This is a small helical protein, a minibinder of 76 residues, set against a pentapeptide repeat-containing protein from the Terrabacteria group. Everything here, structures and outcomes alike, comes from a structure prediction model; no assay has measured any of it.

Target sequence: MTKKLKDKDLRATDFRGAYLIAADMRNTDLRAVNFIGADLRDTDFSGANLSTSMYLTQMQINSAKGDVKTLLPSHIQRPSHWIN
Starting binder sequence: SFVALLLDTTRKLIEEVYSLPPSSRIIYKPTLESAFNQLKAIYKEQKDSMSEDIQEQIKDVIERLENLLKEIDANN

Computed backbone of the complex, before any changes:
Amino acid sequence: MTKKLKDKDLRATDFRGAYLIAADMRNTDLRAVNFIGADLRDTDFSGANLSTSMYLTQMQINSAKGDVKTLLPSHIQRPSHWIN
Amino acid sequence: SFVALLLDTTRKLIEEVYSLPPSSRIIYKPTLESAFNQLKAIYKEQKDSMSEDIQEQIKDVIERLENLLKEIDANN
Repeated sequence: MTKKLKDKDLRATDFRGAYLIAADMRNTDLRAVNFIGADLRDTDFSGANLSTSMYLTQMQINSAKGDVKTLLPSHIQRPSHWIN
Repeated sequence: SFVALLLDTTRKLIEEVYSLPPSSRIIYKPTLESAFNQLKAIYKEQKDSMSEDIQEQIKDVIERLENLLKEIDANN
């Protein structure tokens, strides 16, 4: 079951351990969200604001989708496959 | 503020990890590294706008994360 969360304001949500595989999270506000242990494989973060999401790992982001508009915390390198 | 929230939640995370058996703590290594790197970046980017109290709190939590990560590496 794919979660459809597009365009939502999800600030400060606790997604610890969440099953978000292939979730549609386009254009979401994810500031201050807790992503500890969340499964983000193929989650679509295109247009999302993750700039102050907490505890994101490089592996979580590498497994996800995003685009040029996706805002990431400064300690996370933008994956090269997020072109366009 | 976001910095206060991150500091509070990170202190709780550190306590949670210490409550685990040493052999289980490695599971948290990527999360602890993320917290460590995130707090260092925030400190570097924002220290001039921080109170001395907040600067001391960030440095303390960064040091505690570094020590915990070293302990995890030493046990594996």

The starting design lays its first two helices across loops of the target, and its third helix makes no listed contact. Tyr55 of the target is the hub. On the binder's first helix, Thr9 and Thr10 hydrogen-bond to it and Leu6 and Leu13 pack against it; on the second, Thr31, Ser34, Ala35 and Gln38 all reach it. Nearby, binder Phe2, Leu5 and Leu6 cover the target's Met54. Towards one edge, binder Glu16 forms a salt bridge with the target's Arg16, which also takes a hydrogen bond from Tyr28. Towards another, binder Ser34, Asn37 and Gln38 meet the target's His75, and Glu45 bonds to Ser74.

Each round tries one or more swaps on the current lead, which at first is this design. A swap is carried forward only if the predicted binding improves.

## Round 1: Tyr28Trp and Ser34Gly

With Tyr28Trp and Ser34Gly together, the predicted affinity of the binder for the target falls sharply. The lead stays as it is. Both positions are on the second helix. Tyr28 hydrogen-bonds to the target's Arg16, while Ser34 bonds to His75 and to the backbone of Tyr55 and Leu56. With both changed, the model no longer finds a docked position it trusts. Glycine has no side chain to make Ser34's bonds, which probably hurts, but the two swaps can't be separated.

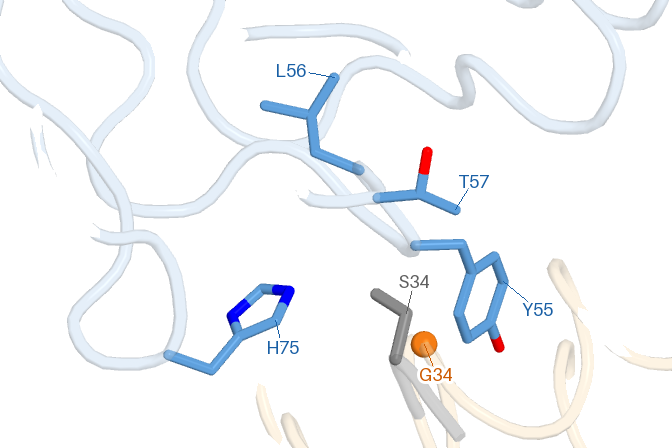
Close-up of Ser34Gly, with the old side chain in gray, the new one in orange and the target's Tyr55, Leu56, Thr57 and His75 in blue. In every panel, a dashed line is a polar contact in that particular model; the discussion ignores those that don't recur across predictions.

## Round 2: Met50Leu

On this prediction, Met50Leu would make binding stronger, so leucine enters the lead. Residue 50 is in the loop after the second helix, and neither the old side chain nor the new one has a lasting contact with the target. The contacts therefore don't explain the gain.

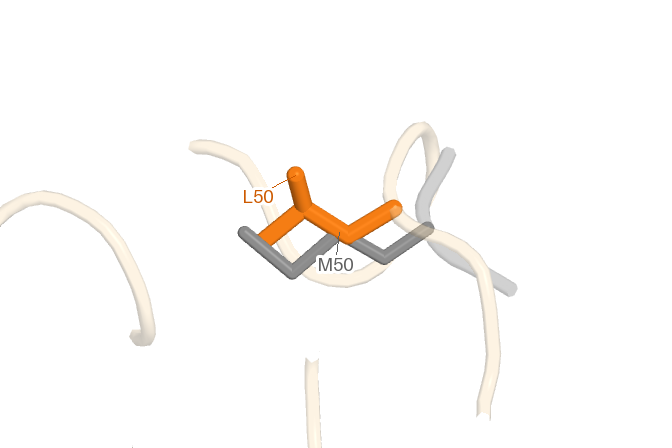
Close-up of Met50Leu, where no target residue is close enough to be drawn.

## Round 3: Thr10Met and Ala35Met

The variant with Thr10Met and Ala35Met is thought to leave this binder far less able to bind the target, and the lead is unchanged. Both residues face the target's Tyr55: Thr10 hydrogen-bonds to it through side chain and backbone, and the small Ala35 rests against it. With two methionines here, the prediction offers no reliable placement. A likely reason is crowding, since both new side chains are much larger than the old ones, though either swap could be the main cause.

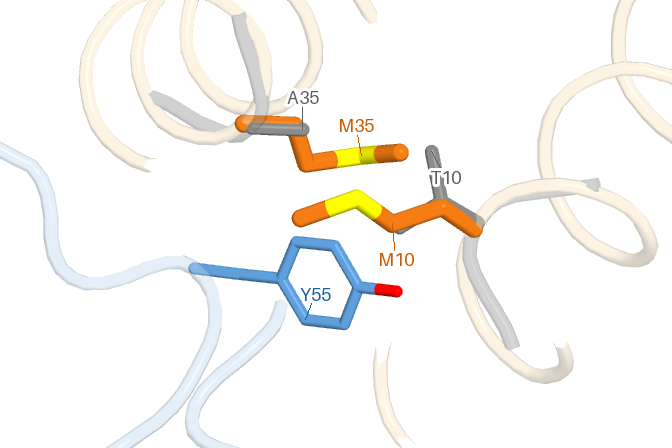
Close-up of Thr10Met and Ala35Met, with the variant laid onto the earlier design's pose and the target's Tyr55 drawn.

## Round 4: Gln38Tyr

Introduced into the current lead, Gln38Tyr produces a large predicted loss in binding to the target, and glutamine stays. From the second helix, Gln38 hydrogen-bonds to the backbone of the target's Ser53 and Tyr55 and lies against His75. Once tyrosine replaces it, the docked arrangement can't be predicted with confidence. This is a single swap, so the loss belongs to it. Tyrosine's bulk may be too much for a spot that glutamine fits.

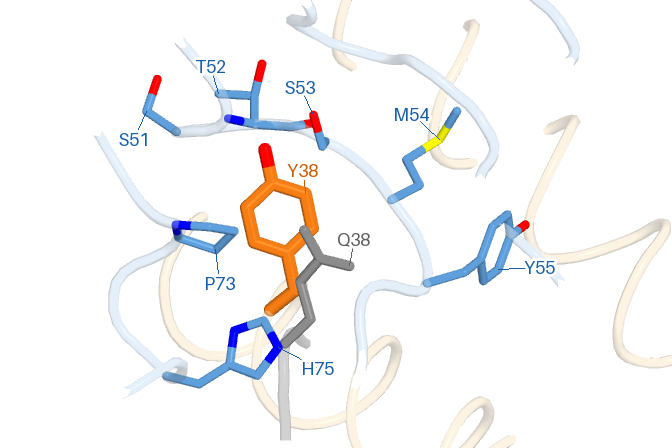
Close-up of Gln38Tyr, with the target's Ser51, Thr52, Ser53, Met54, Tyr55, Pro73 and His75 drawn.

## Round 5: Leu5Tyr, Leu13Gln, Asn37Pro and Gln38Asn

The predicted affinity of the variant with Leu5Tyr, Leu13Gln, Asn37Pro and Gln38Asn, set against the current lead, comes out far behind. None of the four is kept. Leu5 covers the target's Met54, Leu13 sits on Ile36 and Tyr55, Asn37 touches His75, and Gln38 makes the bonds described in the last round. The altered binder has no dependable docked position. Proline is a plausible culprit, because it tends to disrupt a helix and residue 37 is within one, but four simultaneous swaps leave the blame shared.

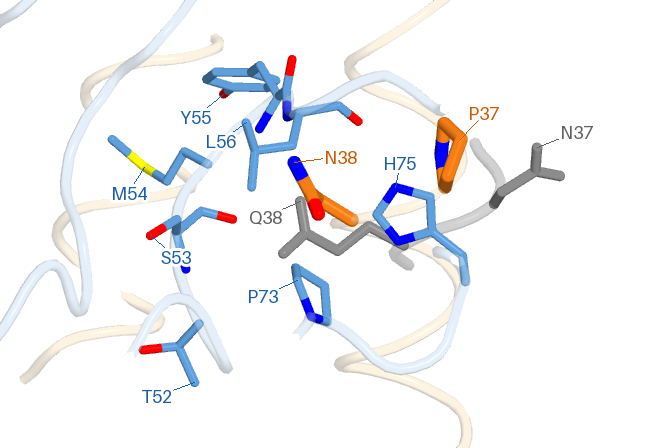
Close-up of Asn37Pro and Gln38Asn, with the target's Thr52, Ser53, Met54, Tyr55, Leu56, Pro73 and His75 drawn.

## Round 6: Leu5Phe, Thr9Asp, Asn37Tyr and Asn75Ala

With Leu5Phe, Thr9Asp, Asn37Tyr and Asn75Ala, the affinity of the binder for the target is predicted to rise, and all four join the lead. Phe5 covers the target's Met54 as Leu5 did. Asp9 keeps the hydrogen bond to Tyr55 and now also lies against that ring. Tyr37 still meets His75, and residue 75, on the third helix, is clear of the target before and after. One contact goes: Ser34 no longer bonds to the backbone of Tyr55. The closer fit of Asp9 on Tyr55 may help, but the gain belongs to the set.

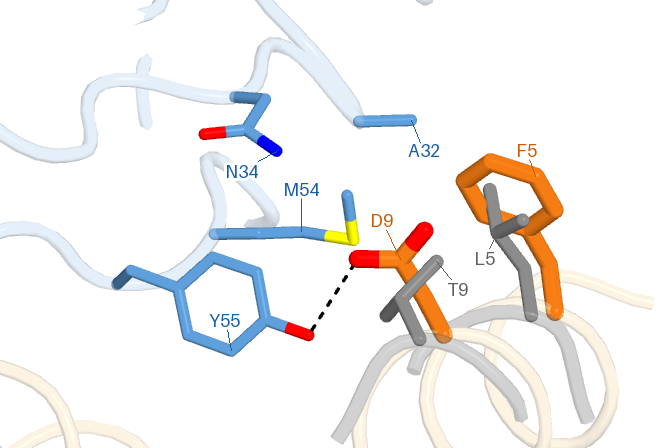
Close-up of Leu5Phe and Thr9Asp, with the target's Ala32, Asn34, Met54 and Tyr55 drawn.

## Round 7: Phe2Trp, Tyr28Glu, Ala35Tyr and Tyr37Gln

On this prediction, Phe2Trp, Tyr28Glu, Ala35Tyr and Tyr37Gln would together make binding much weaker, so the lead stands. In the lead, Phe2 nestles among the target's Ala32, Thr52 and Met54, Tyr28 bonds to Arg16, Ala35 rests on Tyr55, and Tyr37 meets His75. With all four replaced, the model can't seat the binder convincingly. Putting a large tyrosine where small Ala35 sits against Tyr55 may cause a clash, though the other three swaps are just as open to suspicion.

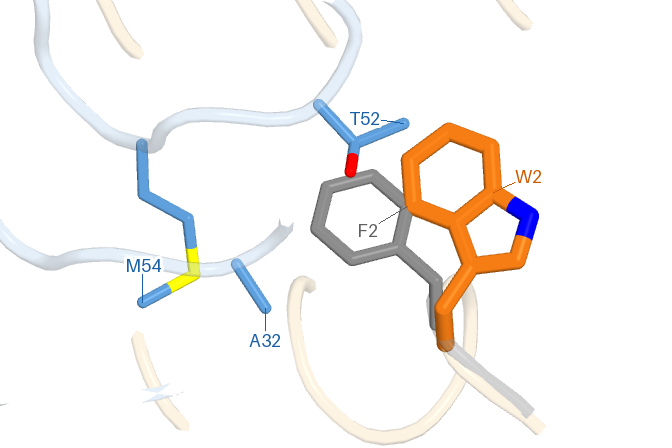
Close-up of Phe2Trp, with the variant laid onto the earlier design's pose and the target's Ala32, Thr52 and Met54 drawn.

## Round 8: Leu6Phe and Gln38His

The variant with Leu6Phe and Gln38His is thought to leave this binder better able to bind the target, and both swaps are carried forward. Phe6, on the first helix, covers the target's Met54 and Tyr55 just as Leu6 did. His38 gives up glutamine's hydrogen bond to the backbone of Ser53, keeps its place against His75 and adds contact with Thr52. An aromatic ring at residue 6 plausibly suits these two neighbors, but the round doesn't show which swap matters more.

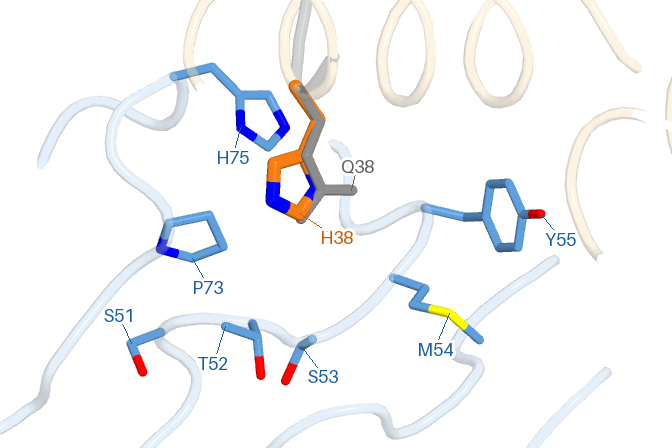
Close-up of Gln38His, with the target's Ser51, Thr52, Ser53, Met54, Tyr55, Pro73 and His75 drawn.

## Round 9: Phe2Gln

Introduced into the current lead, Phe2Gln produces a predicted loss in binding to the target, and phenylalanine stays. Near the start of the first helix, Phe2 touches the target's Ala32, Thr52 and Met54. Gln2 keeps only Thr52, to which it adds a hydrogen bond. The likely reason is that a polar side chain is a poor partner for the greasy Met54 and Ala32, and one new bond doesn't make up for them.

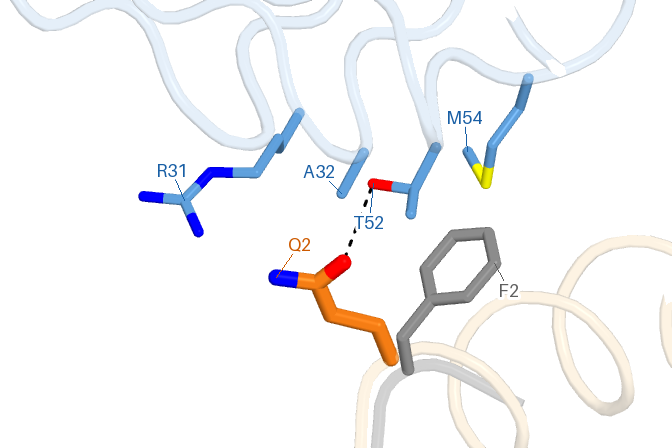
Close-up of Phe2Gln, with the target's Arg31, Ala32, Thr52 and Met54 drawn.

## Round 10: Pro30Ala, Tyr37Asn, Ile62Val and Asn67Lys

The predicted affinity of the variant with Pro30Ala, Tyr37Asn, Ile62Val and Asn67Lys, set against the current lead, comes out about even. The lead is kept as it was. Residue 30 only grazes the target's Thr57 with either side chain, and Asn37 still rests on His75 as Tyr37 does. Residues 62 and 67, on the third helix, have no lasting contact in either version. Contacts that hardly change fit an outcome that hardly changes.

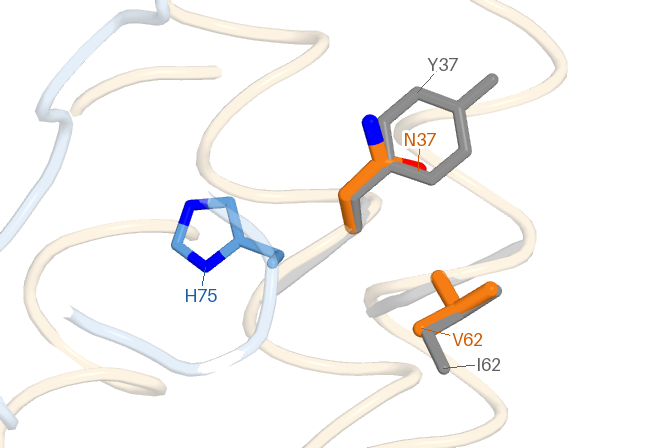
Close-up of Tyr37Asn and Ile62Val, with the target's His75 drawn.

## Round 11: Phe5Leu, Asp9His, His38Trp and Glu63Ala

With Phe5Leu, Asp9His, His38Trp and Glu63Ala, the predicted affinity of the binder for the target falls a long way, and the lead holds. Leu5 loses the target's Met54 and only brushes Ala32. His9 keeps one hydrogen bond to Tyr55 but loses the backbone bond and the packing there, leaning on Met54 instead. Trp38 gains Ser53 and Pro73 beside Thr52 and His75. Residue 63 is away from the target, and Glu45 drops its bond to Ser74. The weakened hold on Tyr55 may matter most, and the extra surface of Trp38 doesn't rescue the set.

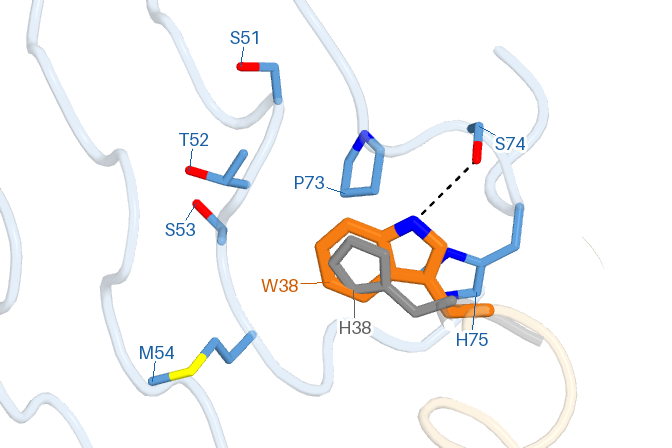
Close-up of His38Trp, with the target's Ser51, Thr52, Ser53, Met54, Pro73, Ser74 and His75 drawn.

## Round 12: Glu16Lys and Ala41Arg

On this prediction, Glu16Lys and Ala41Arg would make binding far weaker, and neither is adopted. Glu16 forms the salt bridge with the target's Arg16, while Ala41 lies at the margin, just reaching Ser74. The variant gets no trustworthy docked position. Lysine and arginine are both positively charged, so attraction probably turns into repulsion at residue 16, though Ala41Arg may contribute.

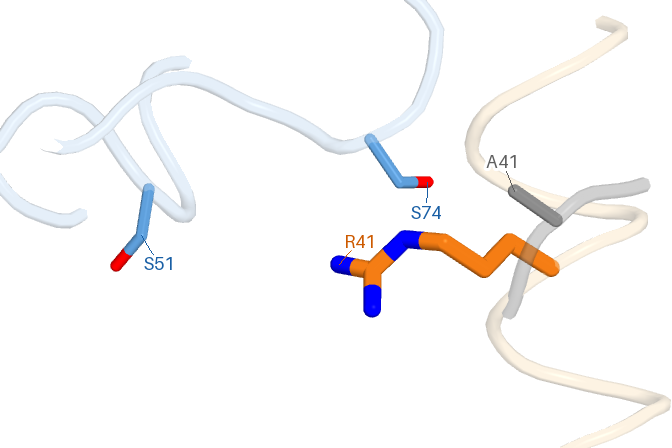
Close-up of Ala41Arg, with the target's Ser51 and Ser74 drawn.

## Round 13: Phe2Asn and Ala35Val

The variant with Phe2Asn and Ala35Val is thought to leave this binder far less able to bind the target, so the lead remains. Here the binder is predicted to sit differently on the target. Asn2 has no lasting contact, whereas Phe2 holds Ala32, Thr52 and Met54. Val35 lies against Met54, and its backbone bonds to Tyr55. Losing the greasy anchor at residue 2 may help explain the shift, but the two swaps aren't tested apart.

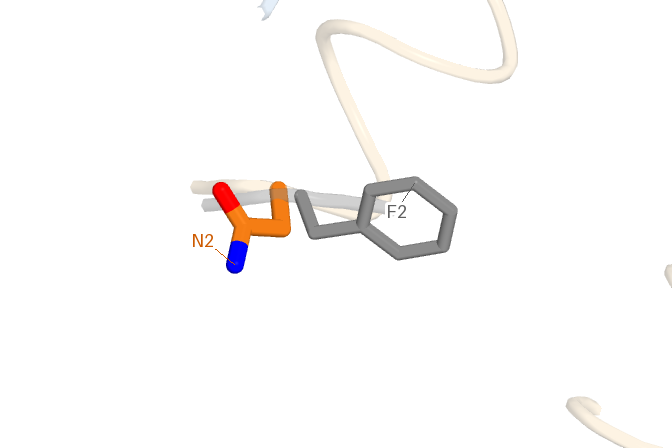
Close-up of Phe2Asn, with the old binder laid onto the new pose and no target residue close enough to be drawn.

## Round 14: Phe6Leu and His38Thr

Introduced into the current lead, Phe6Leu and His38Thr produce a large predicted loss in binding to the target, and both are dropped. Leu6 still covers the target's Met54 but no longer Tyr55. Thr38 swaps packing on Thr52 and His75 for a hydrogen bond to His75. Elsewhere, Asp9 gains Met54 but loses its backbone bond to Tyr55, Pro30 settles on Thr57, and Glu45 lets go of Ser74. Two smaller side chains probably cover less of the target, with the share of each unknown.

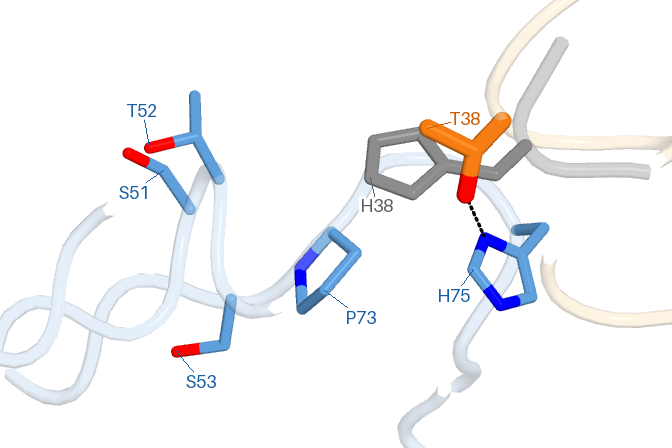
Close-up of His38Thr, with the target's Ser51, Thr52, Ser53, Pro73 and His75 drawn.

## Round 15: His38Asn

The predicted affinity of the His38Asn variant, set against the current lead, comes out behind, so histidine stays. His38 touches the target's Thr52 and His75; Asn38 keeps only His75. As the only swap in the round, it carries the whole loss. Asparagine is smaller and has no ring, which may be why it doesn't cover both neighbors.

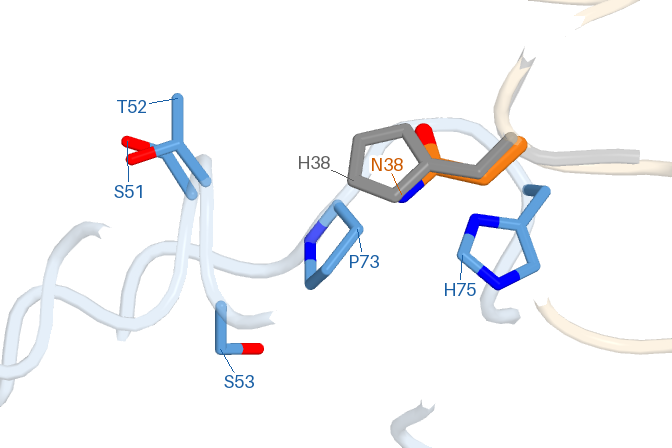
Close-up of His38Asn, with the target's Ser51, Thr52, Ser53, Pro73 and His75 drawn.

## Round 16: Asp9Thr and Tyr37Asn

With Asp9Thr and Tyr37Asn, the affinity of the binder for the target is predicted to fall steeply, and the lead is unchanged. Asp9 bonds to the target's Tyr55 through side chain and backbone and lies against it, while Tyr37 rests on His75. The variant can't be docked with any certainty. Tyr37Asn came at no clear cost among the swaps of round 10, so suspicion leans towards Asp9Thr, though the pair isn't split here.

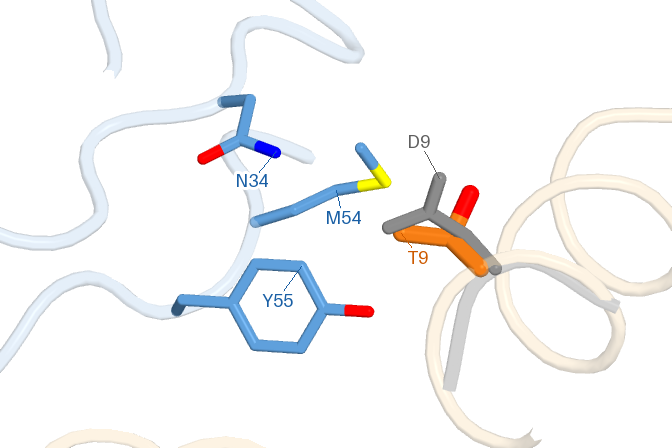
Close-up of Asp9Thr, with the variant laid onto the earlier design's pose and the target's Asn34, Met54 and Tyr55 drawn.

## The overall best

The best design is the lead from round 8, predicted to bind far better than the starting design. It carries Leu5Phe, Leu6Phe, Thr9Asp, Asn37Tyr, Gln38His, Met50Leu and Asn75Ala.

Final binder sequence: SFVAFFLDDTRKLIEEVYSLPPSSRIIYKPTLESAFYHLKAIYKEQKDSLSEDIQEQIKDVIERLENLLKEIDAAN

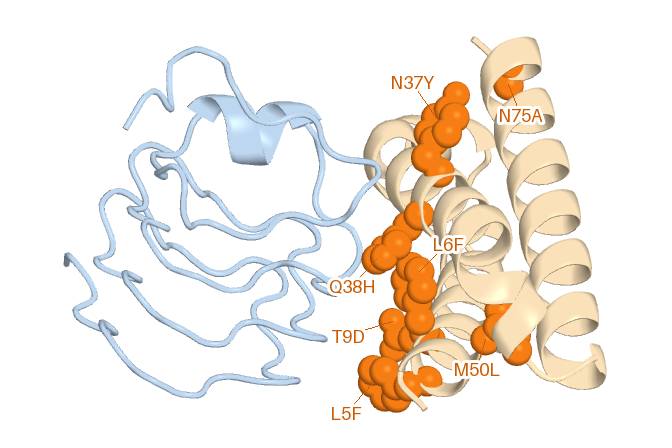
The whole final complex, with the target in pale blue, the binder in pale orange and the side chains that differ from the start as orange spheres.

## What this target wants from a binder

The predictions favor a greasy, aromatic face over the target's Met54, made by binder residues 2, 5 and 6. Phenylalanine does best at all three. The evidence is clearest at residue 2, where glutamine alone costs binding; at 5 and 6, phenylalanine only ever arrives or leaves with other swaps.

Around the target's Tyr55, they favor Asp9 and Thr10, which hydrogen-bond to it, and a small Ala35. Methionine, tyrosine and valine at 35 all appear in much weaker variants, always in company. Leu13, which covers Ile36 and Tyr55, is also best left greasy, on the evidence of one mixed round.

At the target's Arg16, a negative charge at residue 16 makes sense and a positive one is best avoided. Tyr28 is worth keeping, since both rounds that replace it fare badly, though never by that swap alone.

Near the target's Thr52 and His75, residue 38 is demanding. Histidine beats asparagine directly, tyrosine fails in place of glutamine, and tryptophan and threonine appear only in losing sets. Ser34, which bonds to His75 and Leu56, looks worth keeping too. Residue 37 is more forgiving: tyrosine and asparagine both serve, but proline is a risk within the helix.

Finally, contacts aren't everything. Met50Leu helps in the predictions without touching the target, and Trp38 gains neighbors in a variant that does much worse.